# A nanobody against the helical face of acylphosphatase

The surface of acylphosphatase covered by this nanobody consisted of two helices and their neighbouring loops. It offered exposed tyrosine rings, aliphatic side chains and charges of both signs.

Target sequence: MERVTAVARGRVQGVGYRYYVSECAHATGIHGWVKNEPDGTVRIVAESSPAALDDFIRLAHARNDPVIRVDEITVEKGQATGEFHGFRVSW

Starting nanobody sequence: EVQVVESGGGLVQPGGSLRLSCAASGFSSGIKLLRMAWYRQAPGNQHERVAIIAQDGGTDYPDSVKGRFTISRDNAKNTGYLQMNSLKSEDTAVYYCARRVLVKVNLEIPSYWGQGTQVTVSS

Predicted complex (target, then binder):
Amino acid sequence: MERVTAVARGRVQGVGYRYYVSECAHATGIHGWVKNEPDGTVRIVAESSPAALDDFIRLAHARNDPVIRVDEITVEKGQATGEFHGFRVSW
Amino acid sequence: EVQVVESGGGLVQPGGSLRLSCAASGFSSGIKLLRMAWYRQAPGNQHERVAIIAQDGGTDYPDSVKGRFTISRDNAKNTGYLQMNSLKSEDTAVYYCARRVLVKVNLEIPSYWGQGTQVTVSS
Repeated sequence: MERVTAVARGRVQGVGYRYYVSECAHATGIHGWVKNEPDGTVRIVAESSPAALDDFIRLAHARNDPVIRVDEITVEKGQATGEFHGFRVSW
Repeated sequence: EVQVVESGGGLVQPGGSLRLSCAASGFSSGIKLLRMAWYRQAPGNQHERVAIIAQDGGTDYPDSVKGRFTISRDNAKNTGYLQMNSLKSEDTAVYYCARRVLVKVNLEIPSYWGQGTQVTVSS
């Protein structure tokens, strides 16, 4: 089990991106949360197996979406704590 | 294969109402419907999202249409709707319905949308 802290940049706020990230998490079995940051980015904290996290980050790029545009996702890895029981869209 | 057909557009006066429909078909085993969204595009502009309804029923709208547009769905008919009230000339556009699905076999999340339906608000 690993933890990923990711920051997405681009057209990611006010366009439904947090809900999209929640759909990605559900599809890959990810637990954690996503929130908007004041600087216009979106922060994601996710825990799962390395393989599931790789799939989750790939999907989080939202390729071919007509409105969401992710220009970059910065990923930092760490050790999982096991504290999450689902995936939450945070404020 | 998934197909999406939008309908219900037309010519309406300012202050009027229209209800758009989004019929989807072609869902097979291994395809899970995730969310539905409505987008619009006026000539020369980028697509603008005007409504989302998530799988759990949560909805979201931009300020430009909040309070005037309502997204809904009828699961029994595999159909979604956009109720548009208090229409303004600025709402004139082609409206597209997008259905996002999970393709479980290869873990892809594609979107499907149709040819759109024209809404014209003019006196």

All structures and binding outcomes were computed with a model, not measured. Residues are numbered sequentially along each chain, without an antibody numbering scheme. Every mutation was in one of the nanobody's binding loops, CDR1 to CDR3. Each mutant was made from, and compared with, the best design so far, called the working design. At first this was the starting nanobody, which could not be placed reliably on the target.

## Mutant 1

With Arg35 to Lys in CDR1, and Arg100 to Tyr, Leu107 to Ser and Ile109 to Tyr in CDR3, the mutant lost to the working design on predicted affinity. CDR3 had exchanged a charge and two aliphatic side chains for hydroxyl-bearing ones. Neither design had a dependable placement, so contacts could not explain the loss.

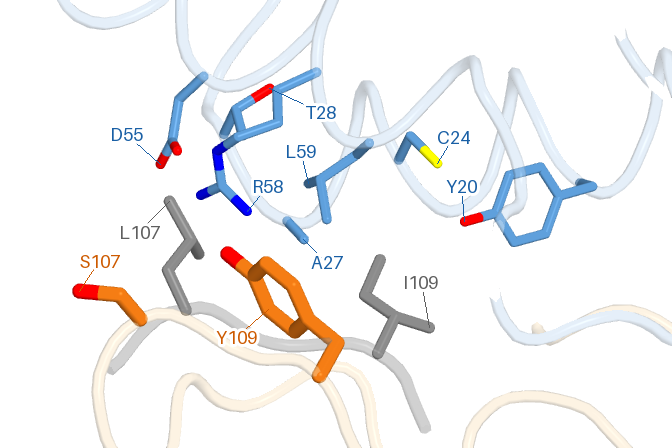
Ile109 to Tyr and Leu107 to Ser near target Tyr20, Asp55 and Leu59, with old side chains gray, new ones orange and target residues blue. Each close-up shows one of several predicted models, with close polar atoms joined by dashes; some don't hold up in repeat predictions, and the text doesn't count them.

## Mutant 2

For Leu34 to Tyr, Ile52 to Leu, Arg100 to Ala and Glu108 to Ile, the computed result was a loss of binding. The mutations spanned all three loops and removed two charges from CDR3. The complex remained poorly defined, leaving the cause unknown.

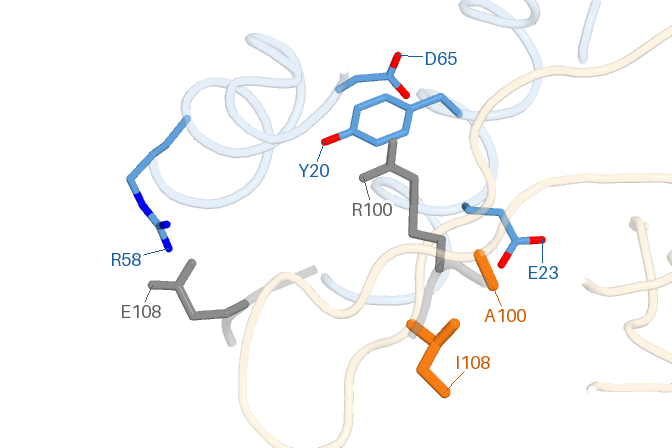
Arg100 to Ala and Glu108 to Ile, with target Tyr20, Glu23, Arg58 and Asp65.

## Mutant 3

With Arg35 to Lys in CDR1 and Ile52 to Val in CDR2, predicted binding suffered. Both mutations shortened a side chain while preserving its character, cationic in one case and hydrophobic in the other. Again there were no trustworthy contacts to interpret.

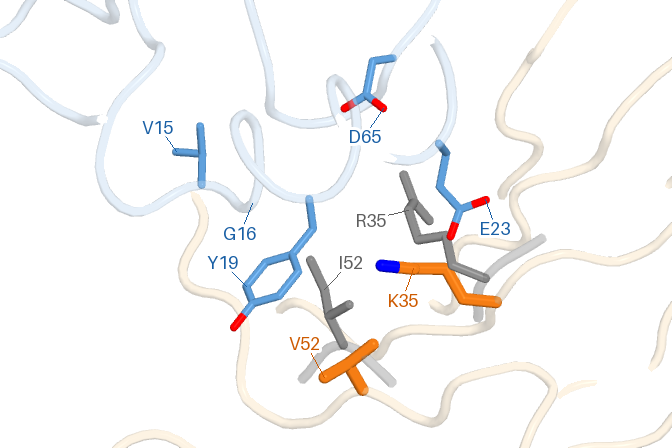
Arg35 to Lys and Ile52 to Val, with target Tyr19, Glu23 and Asp65.

## Mutant 4

Lys32 to Asn, Arg35 to Tyr, Arg100 to Val and Leu102 to Gly made the modelled nanobody less sticky toward the target. Removing three positive charges from CDR1 and CDR3 might have weakened attraction to the target's acidic groups, but no clear binding mode emerged to support that idea.

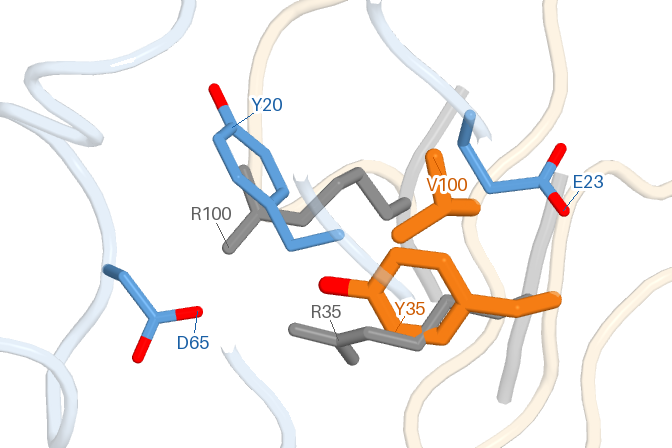
Arg35 to Tyr and Arg100 to Val, with target Tyr20, Glu23 and Asp65.

## Mutant 5

The mutant carrying Leu33 to Glu in CDR1 and Gly58 to Arg in CDR2 won on predicted affinity and became the working design. The nanobody now took up a definite position. Yet its Glu33 made no lasting contact and its Arg58 only grazed target Trp91, so direct contacts did little to explain the gain.

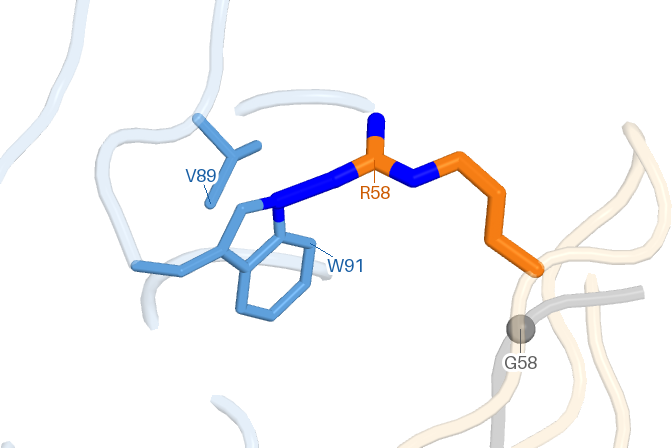
Binder Gly58 to Arg, with target Val89 and Trp91.

## Mutant 6

For Leu34 to Phe in CDR1 and Leu102 to Tyr in CDR3, the result was a large loss of computed binding. Binder Leu34 had rested against target Glu23, and binder Leu102 against target Ala27. The mutant could no longer be placed reliably, perhaps because one or both rings were too bulky to lie along this helix.

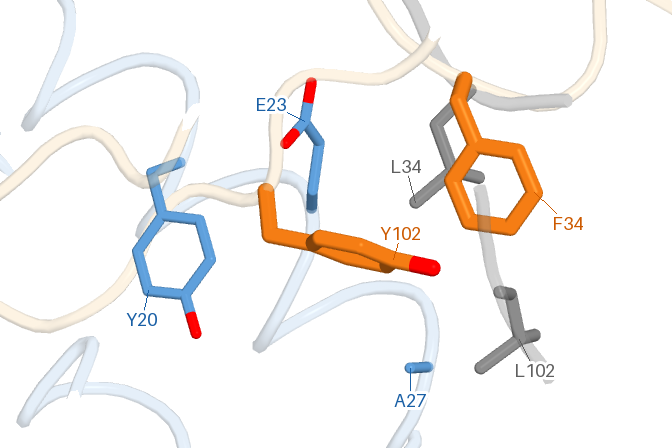
Leu102 to Tyr and Leu34 to Phe, overlaid on the earlier design's pose, with target Tyr20, Glu23 and Ala27.

## Mutant 7

With Ile52 to Gln and Arg100 to Asn, predicted binding suffered badly. Binder Ile52 had lain against target Tyr19, while binder Arg100 had covered target Tyr20 and formed salt bridges with target Glu23 and Asp65. The defined binding mode disappeared. Polar, neutral amides were probably poor substitutes for this mixture of ring packing and charge pairing.

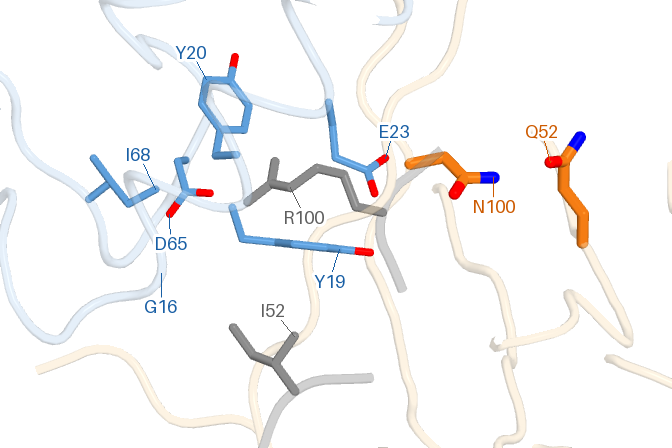
Arg100 to Asn and Ile52 to Gln, with target Tyr19, Tyr20, Glu23 and Asp65.

## Mutant 8

Ile52 to Tyr and Arg58 to Lys, both in CDR2, left the modelled nanobody about as sticky as before and were not kept. The tyrosine packed against target Tyr19 as isoleucine had, and the lysine gave up only a glancing contact with target Trp91. Position 52 appeared to accept either an aliphatic or an aromatic surface.

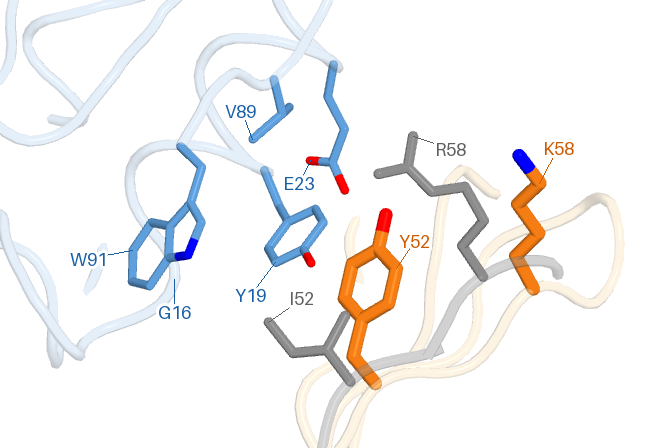
Binder Ile52 to Tyr and Arg58 to Lys, with target Tyr19 and Trp91.

## Mutant 9

The mutant combining Leu34 to His and Glu108 to Trp lost heavily on predicted affinity. It replaced the leucine lying against target Glu23 and removed the CDR3 carboxylate paired with target Arg58. No dependable placement survived. Tryptophan cannot form that salt bridge, a plausible cause, although the histidine may also have contributed.

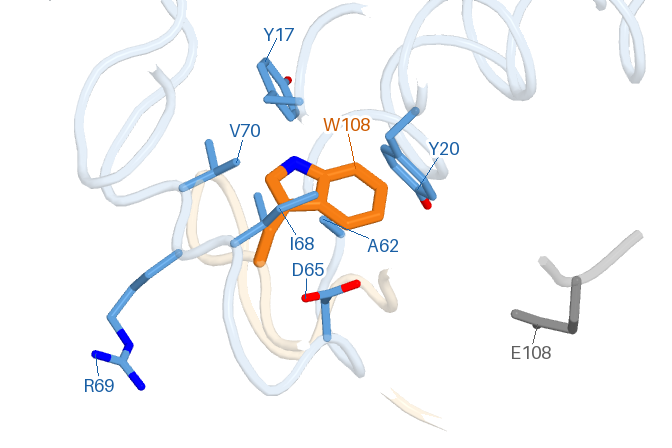
Glu108 to Trp, overlaid on the earlier design's pose, with target Tyr17, Tyr20, Asp65 and Ile68.

## Mutant 10

For Arg35 to Phe in CDR1 and Pro110 to Tyr in CDR3, the result was a large gain in computed binding, and both entered the working design. Binder Arg35 had formed a salt bridge with target Glu23, whereas the phenylalanine lay against target Tyr19 and Tyr20. Position 110 had no persistent contact before or after.

Elsewhere, binder Arg49 gained packing against target Val15 and binder Ser111 against target Asp65, while binder Arg100 released target Tyr20 and Glu23. Burying aromatic surface may have been worth more than the lost salt bridges, which must compete with water. Replacing the proline could also have reshaped CDR3, so the credit belonged to the pair.

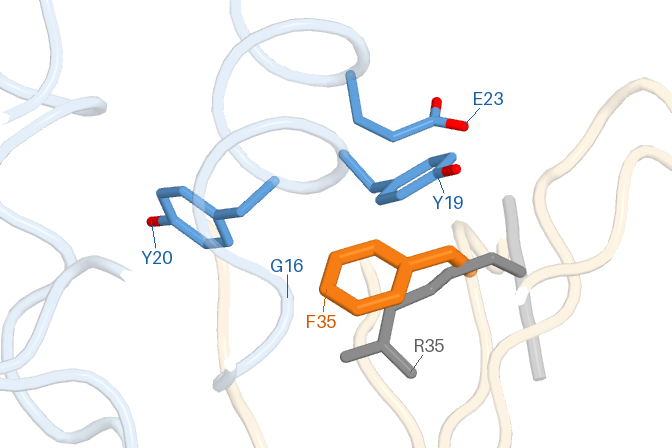
Arg35 to Phe, with target Tyr19, Tyr20 and Glu23.

## Mutant 11

With Ala54 to Ser in CDR2 and Leu107 to Ile in CDR3, predicted binding fell sharply. The serine gained packing and a hydrogen bond with target Tyr19, where alanine had made no regular contact. However, binder Leu107 had packed against target Asp55 and Leu59 and made a backbone hydrogen bond with target Arg58, and isoleucine merely brushed that region. Branching nearer the backbone may have unseated the loop in this setting.

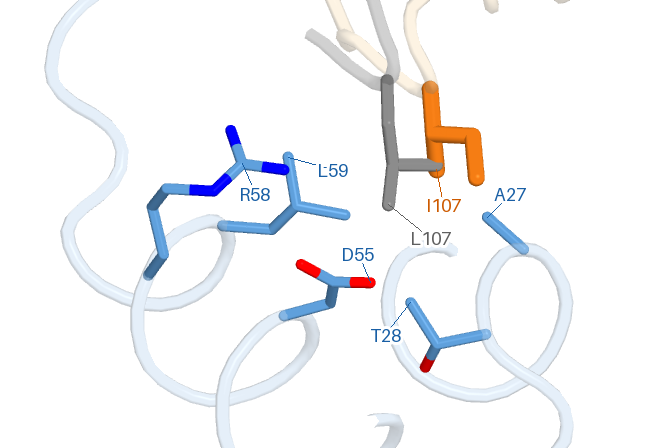
Leu107 to Ile, with target Ala27, Asp55, Arg58 and Leu59.

## Mutant 12

Arg100 to Lys, Asn106 to Asp, Glu108 to Asp and Ser111 to Thr, all in CDR3, made the modelled nanobody far less sticky. Salt bridges persisted from position 100 to target Asp65 and from 108 to target Arg58, which position 106 still only skimmed. Binder Asp108 even added a hydrogen bond to target Asn64.

However, binder Thr111 lay against target Pro66, abandoning the serine's hydrogen bond to target Asp65, and binder Leu107 left target Leu59. Preserving charge pairs apparently did not preserve the loop's fit.

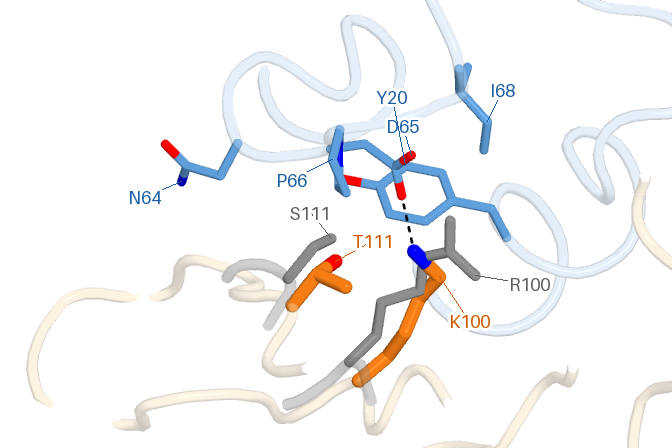
Ser111 to Thr and Arg100 to Lys, with target Asn64, Asp65 and Pro66.

## Mutant 13

The mutant with Arg100 to Phe and Ile109 to Met lost by a wide margin on predicted affinity. Position 100 traded its salt bridge with target Asp65 for packing against target Asn64. Methionine kept the isoleucine's contacts with target Tyr20 and Leu59 and also reached Asn64.

The nanobody shifted. Its Leu34 moved from target Glu23 to Ala27, its Phe35 left target Tyr19, and its framework Tyr39 released target Val15 to join binder Arg49 at target Asp65. Which mutation caused the loss remained unclear.

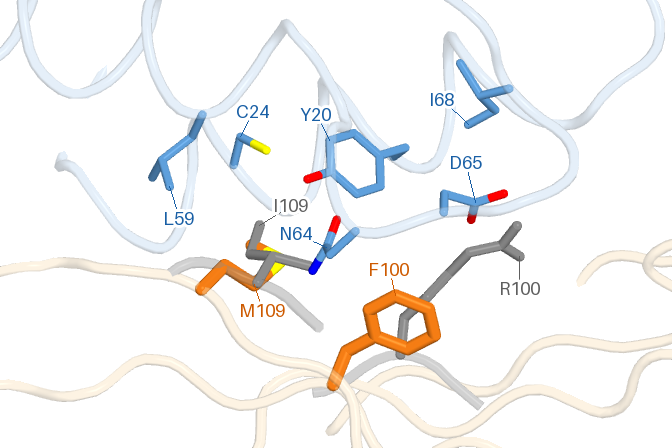
Ile109 to Met and Arg100 to Phe, with target Tyr20, Leu59, Asn64 and Asp65.

## Mutant 14

For Phe35 to His in CDR1 and Gln55 to Tyr in CDR2, the result was a large loss of computed binding. Histidine hydrogen-bonded to target Glu23 instead of covering target Tyr19 and Tyr20, and position 55 lost its faint contact with that glutamate. Binder Asp60 and Arg100 gained packing on target Trp91 and Tyr20 respectively, while binder Ser111 lost its packing on target Asp65. As with mutant 10, the result suggested that position 35 served better as a nonpolar ring than as a polar partner for the glutamate.

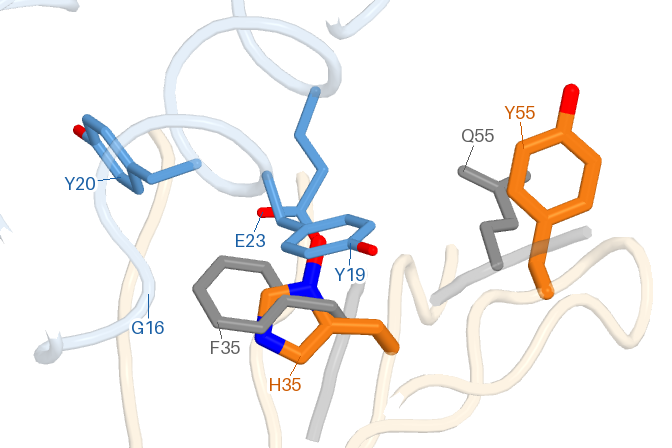
Phe35 to His and Gln55 to Tyr, with target Tyr19, Tyr20 and Glu23.

## Mutant 15

With Ala54 to Ser and Ile109 to Met, predicted binding suffered greatly. The serine only grazed target Glu23. Methionine retained target Tyr20 and Leu59, adding target Glu23, Cys24 and a backbone hydrogen bond to Asn64. Meanwhile, packing was lost between binder Leu107 and target Leu59, and between binder Ser111 and target Asp65. Both methionine mutants had fared poorly, suggesting that the longer chain gained contacts at the expense of the surrounding fit.

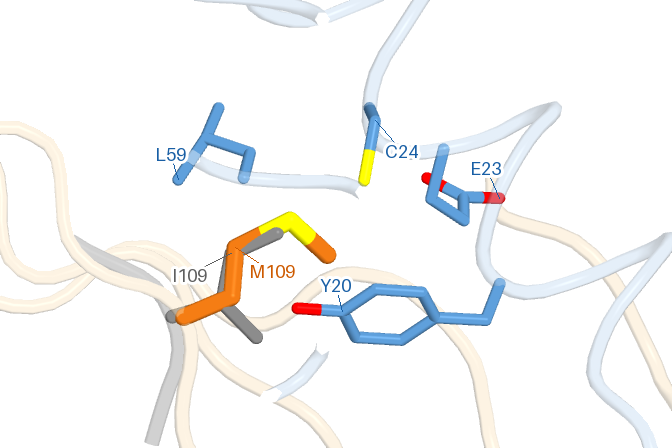
Ile109 to Met, with target Tyr20, Glu23, Cys24 and Leu59.

## Mutant 16

Leu107 to Tyr and Glu108 to Trp rendered the nanobody far less sticky in the prediction. The original pair had held target Asp55, Arg58 and Leu59 through packing, a backbone hydrogen bond and a salt bridge. As with the earlier tryptophan at 108, the complex became ill defined. Added bulk, lost charge or both may have been responsible.

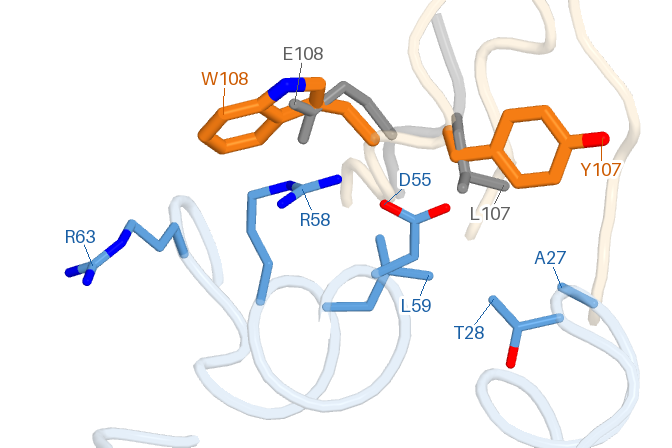
Leu107 to Tyr and Glu108 to Trp, overlaid on the earlier design's pose, with target Asp55, Arg58 and Leu59.

## Mutant 17

The mutant combining Lys32 to Ser, Ala54 to Ser, Arg100 to Phe and Leu107 to Ile won on predicted affinity, and all four were carried forward. Position 32 had no lasting contact in either form. Binder Ser54 gained a backbone hydrogen bond to target Tyr19, and binder Phe100 packed against target Tyr20 and Asn64 in place of the salt bridge to Asp65. Binder Ile107 lost target Leu59 but kept the packing on target Asp55 and the backbone bond to target Arg58.

Binder Tyr39 moved from target Val15 to Asp65 and Pro66, binder Leu34 moved from target Glu23 to Ala27, and binder Phe35 left target Tyr19. Mutant 13 had rearranged similarly, but its Phe100 had not packed on target Tyr20. Three of these mutations had appeared in heavily losing mutants, so their effects probably depended on the company they kept.

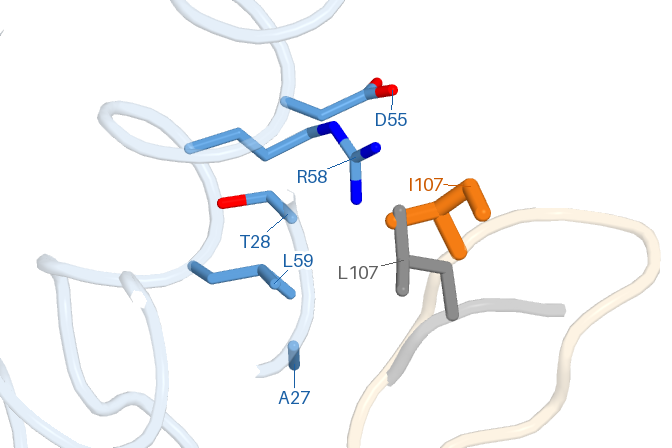
Leu107 to Ile, with target Ala27, Asp55, Arg58 and Leu59.

## Mutant 18

For Ser54 to Ala and Arg58 to Asn in CDR2, the result was a loss of computed binding. Both positions kept their backbone hydrogen bonds to target Tyr19, so local contacts offered no explanation. Binder Phe100, however, parted from target Tyr20, a possible indirect cost.

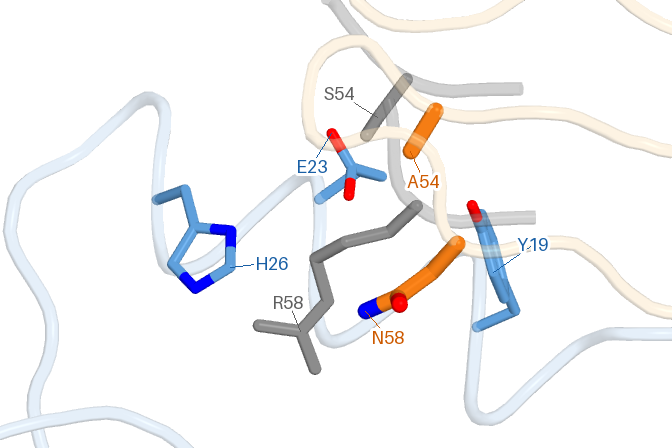
Binder Arg58 to Asn and Ser54 to Ala, with target Tyr19, Glu23 and His26.

## Mutant 19

With Asp60 to Ile in CDR2 and Ile109 to Leu in CDR3, predicted binding was essentially unaffected, and the working design stood. Either residue at 60 packed against target Tyr19. Position 109 kept its backbone bond to target Asn64 but moved its packing from target Leu59 to Tyr20. Binder Arg58 lost its bond to target Tyr19, and binder Phe100 again left target Tyr20, for which the leucine may have compensated.

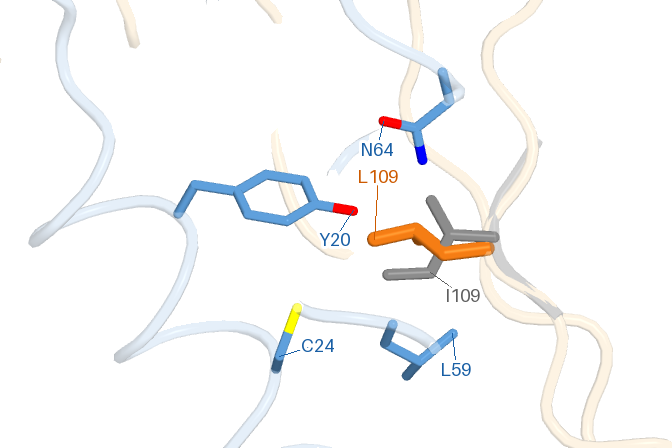
Ile109 to Leu, with target Tyr20, Cys24, Leu59 and Asn64.

## The final design

Mutant 17 was the best design overall, with far better predicted binding than the start and an interface modelled with moderate confidence. It carried Lys32 to Ser, Leu33 to Glu, Arg35 to Phe, Ala54 to Ser, Gly58 to Arg, Arg100 to Phe, Leu107 to Ile and Pro110 to Tyr.

Final sequence: EVQVVESGGGLVQPGGSLRLSCAASGFSSGISELFMAWYRQAPGNQHERVAIISQDGRTDYPDSVKGRFTISRDNAKNTGYLQMNSLKSEDTAVYYCARFVLVKVNIEIYSYWGQGTQVTVSS

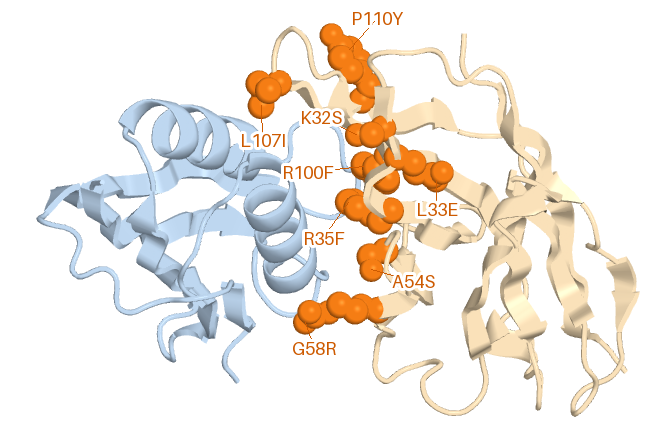
The final complex, with the target pale blue, the binder pale orange and side chains that differ from the start as orange spheres.

## What this target wanted from a binder

The predictions favored covering target Tyr19 and Tyr20. Phenylalanine at binder position 35 and, in suitable company, at 100 served this role, along with isoleucine or tyrosine at 52 and backbone hydrogen bonds at 54 and 58. Along the helices they favored branched aliphatic side chains: leucine at binder positions 34 and 102, and leucine or isoleucine, depending on context, at 107 and 109.

Polar contacts completed the modelled interface. Binder Glu108 paired with target Arg58, and binder Ser111 bonded to the backbone of target Asn64. In the nanobody's unmutated framework, Tyr39 and Arg49 engaged target Asp65, while His47 and Trp113 lay against target Pro66.

The predictions disfavored mutants with rings at binder positions 34, 102, 107 or 108, histidine at 35 or methionine at 109. Because mutations always came in groups, these preferences remained inferences. Neither a conservative substitution nor an added contact ensured better predicted binding, which appeared to depend on how the loops fitted together.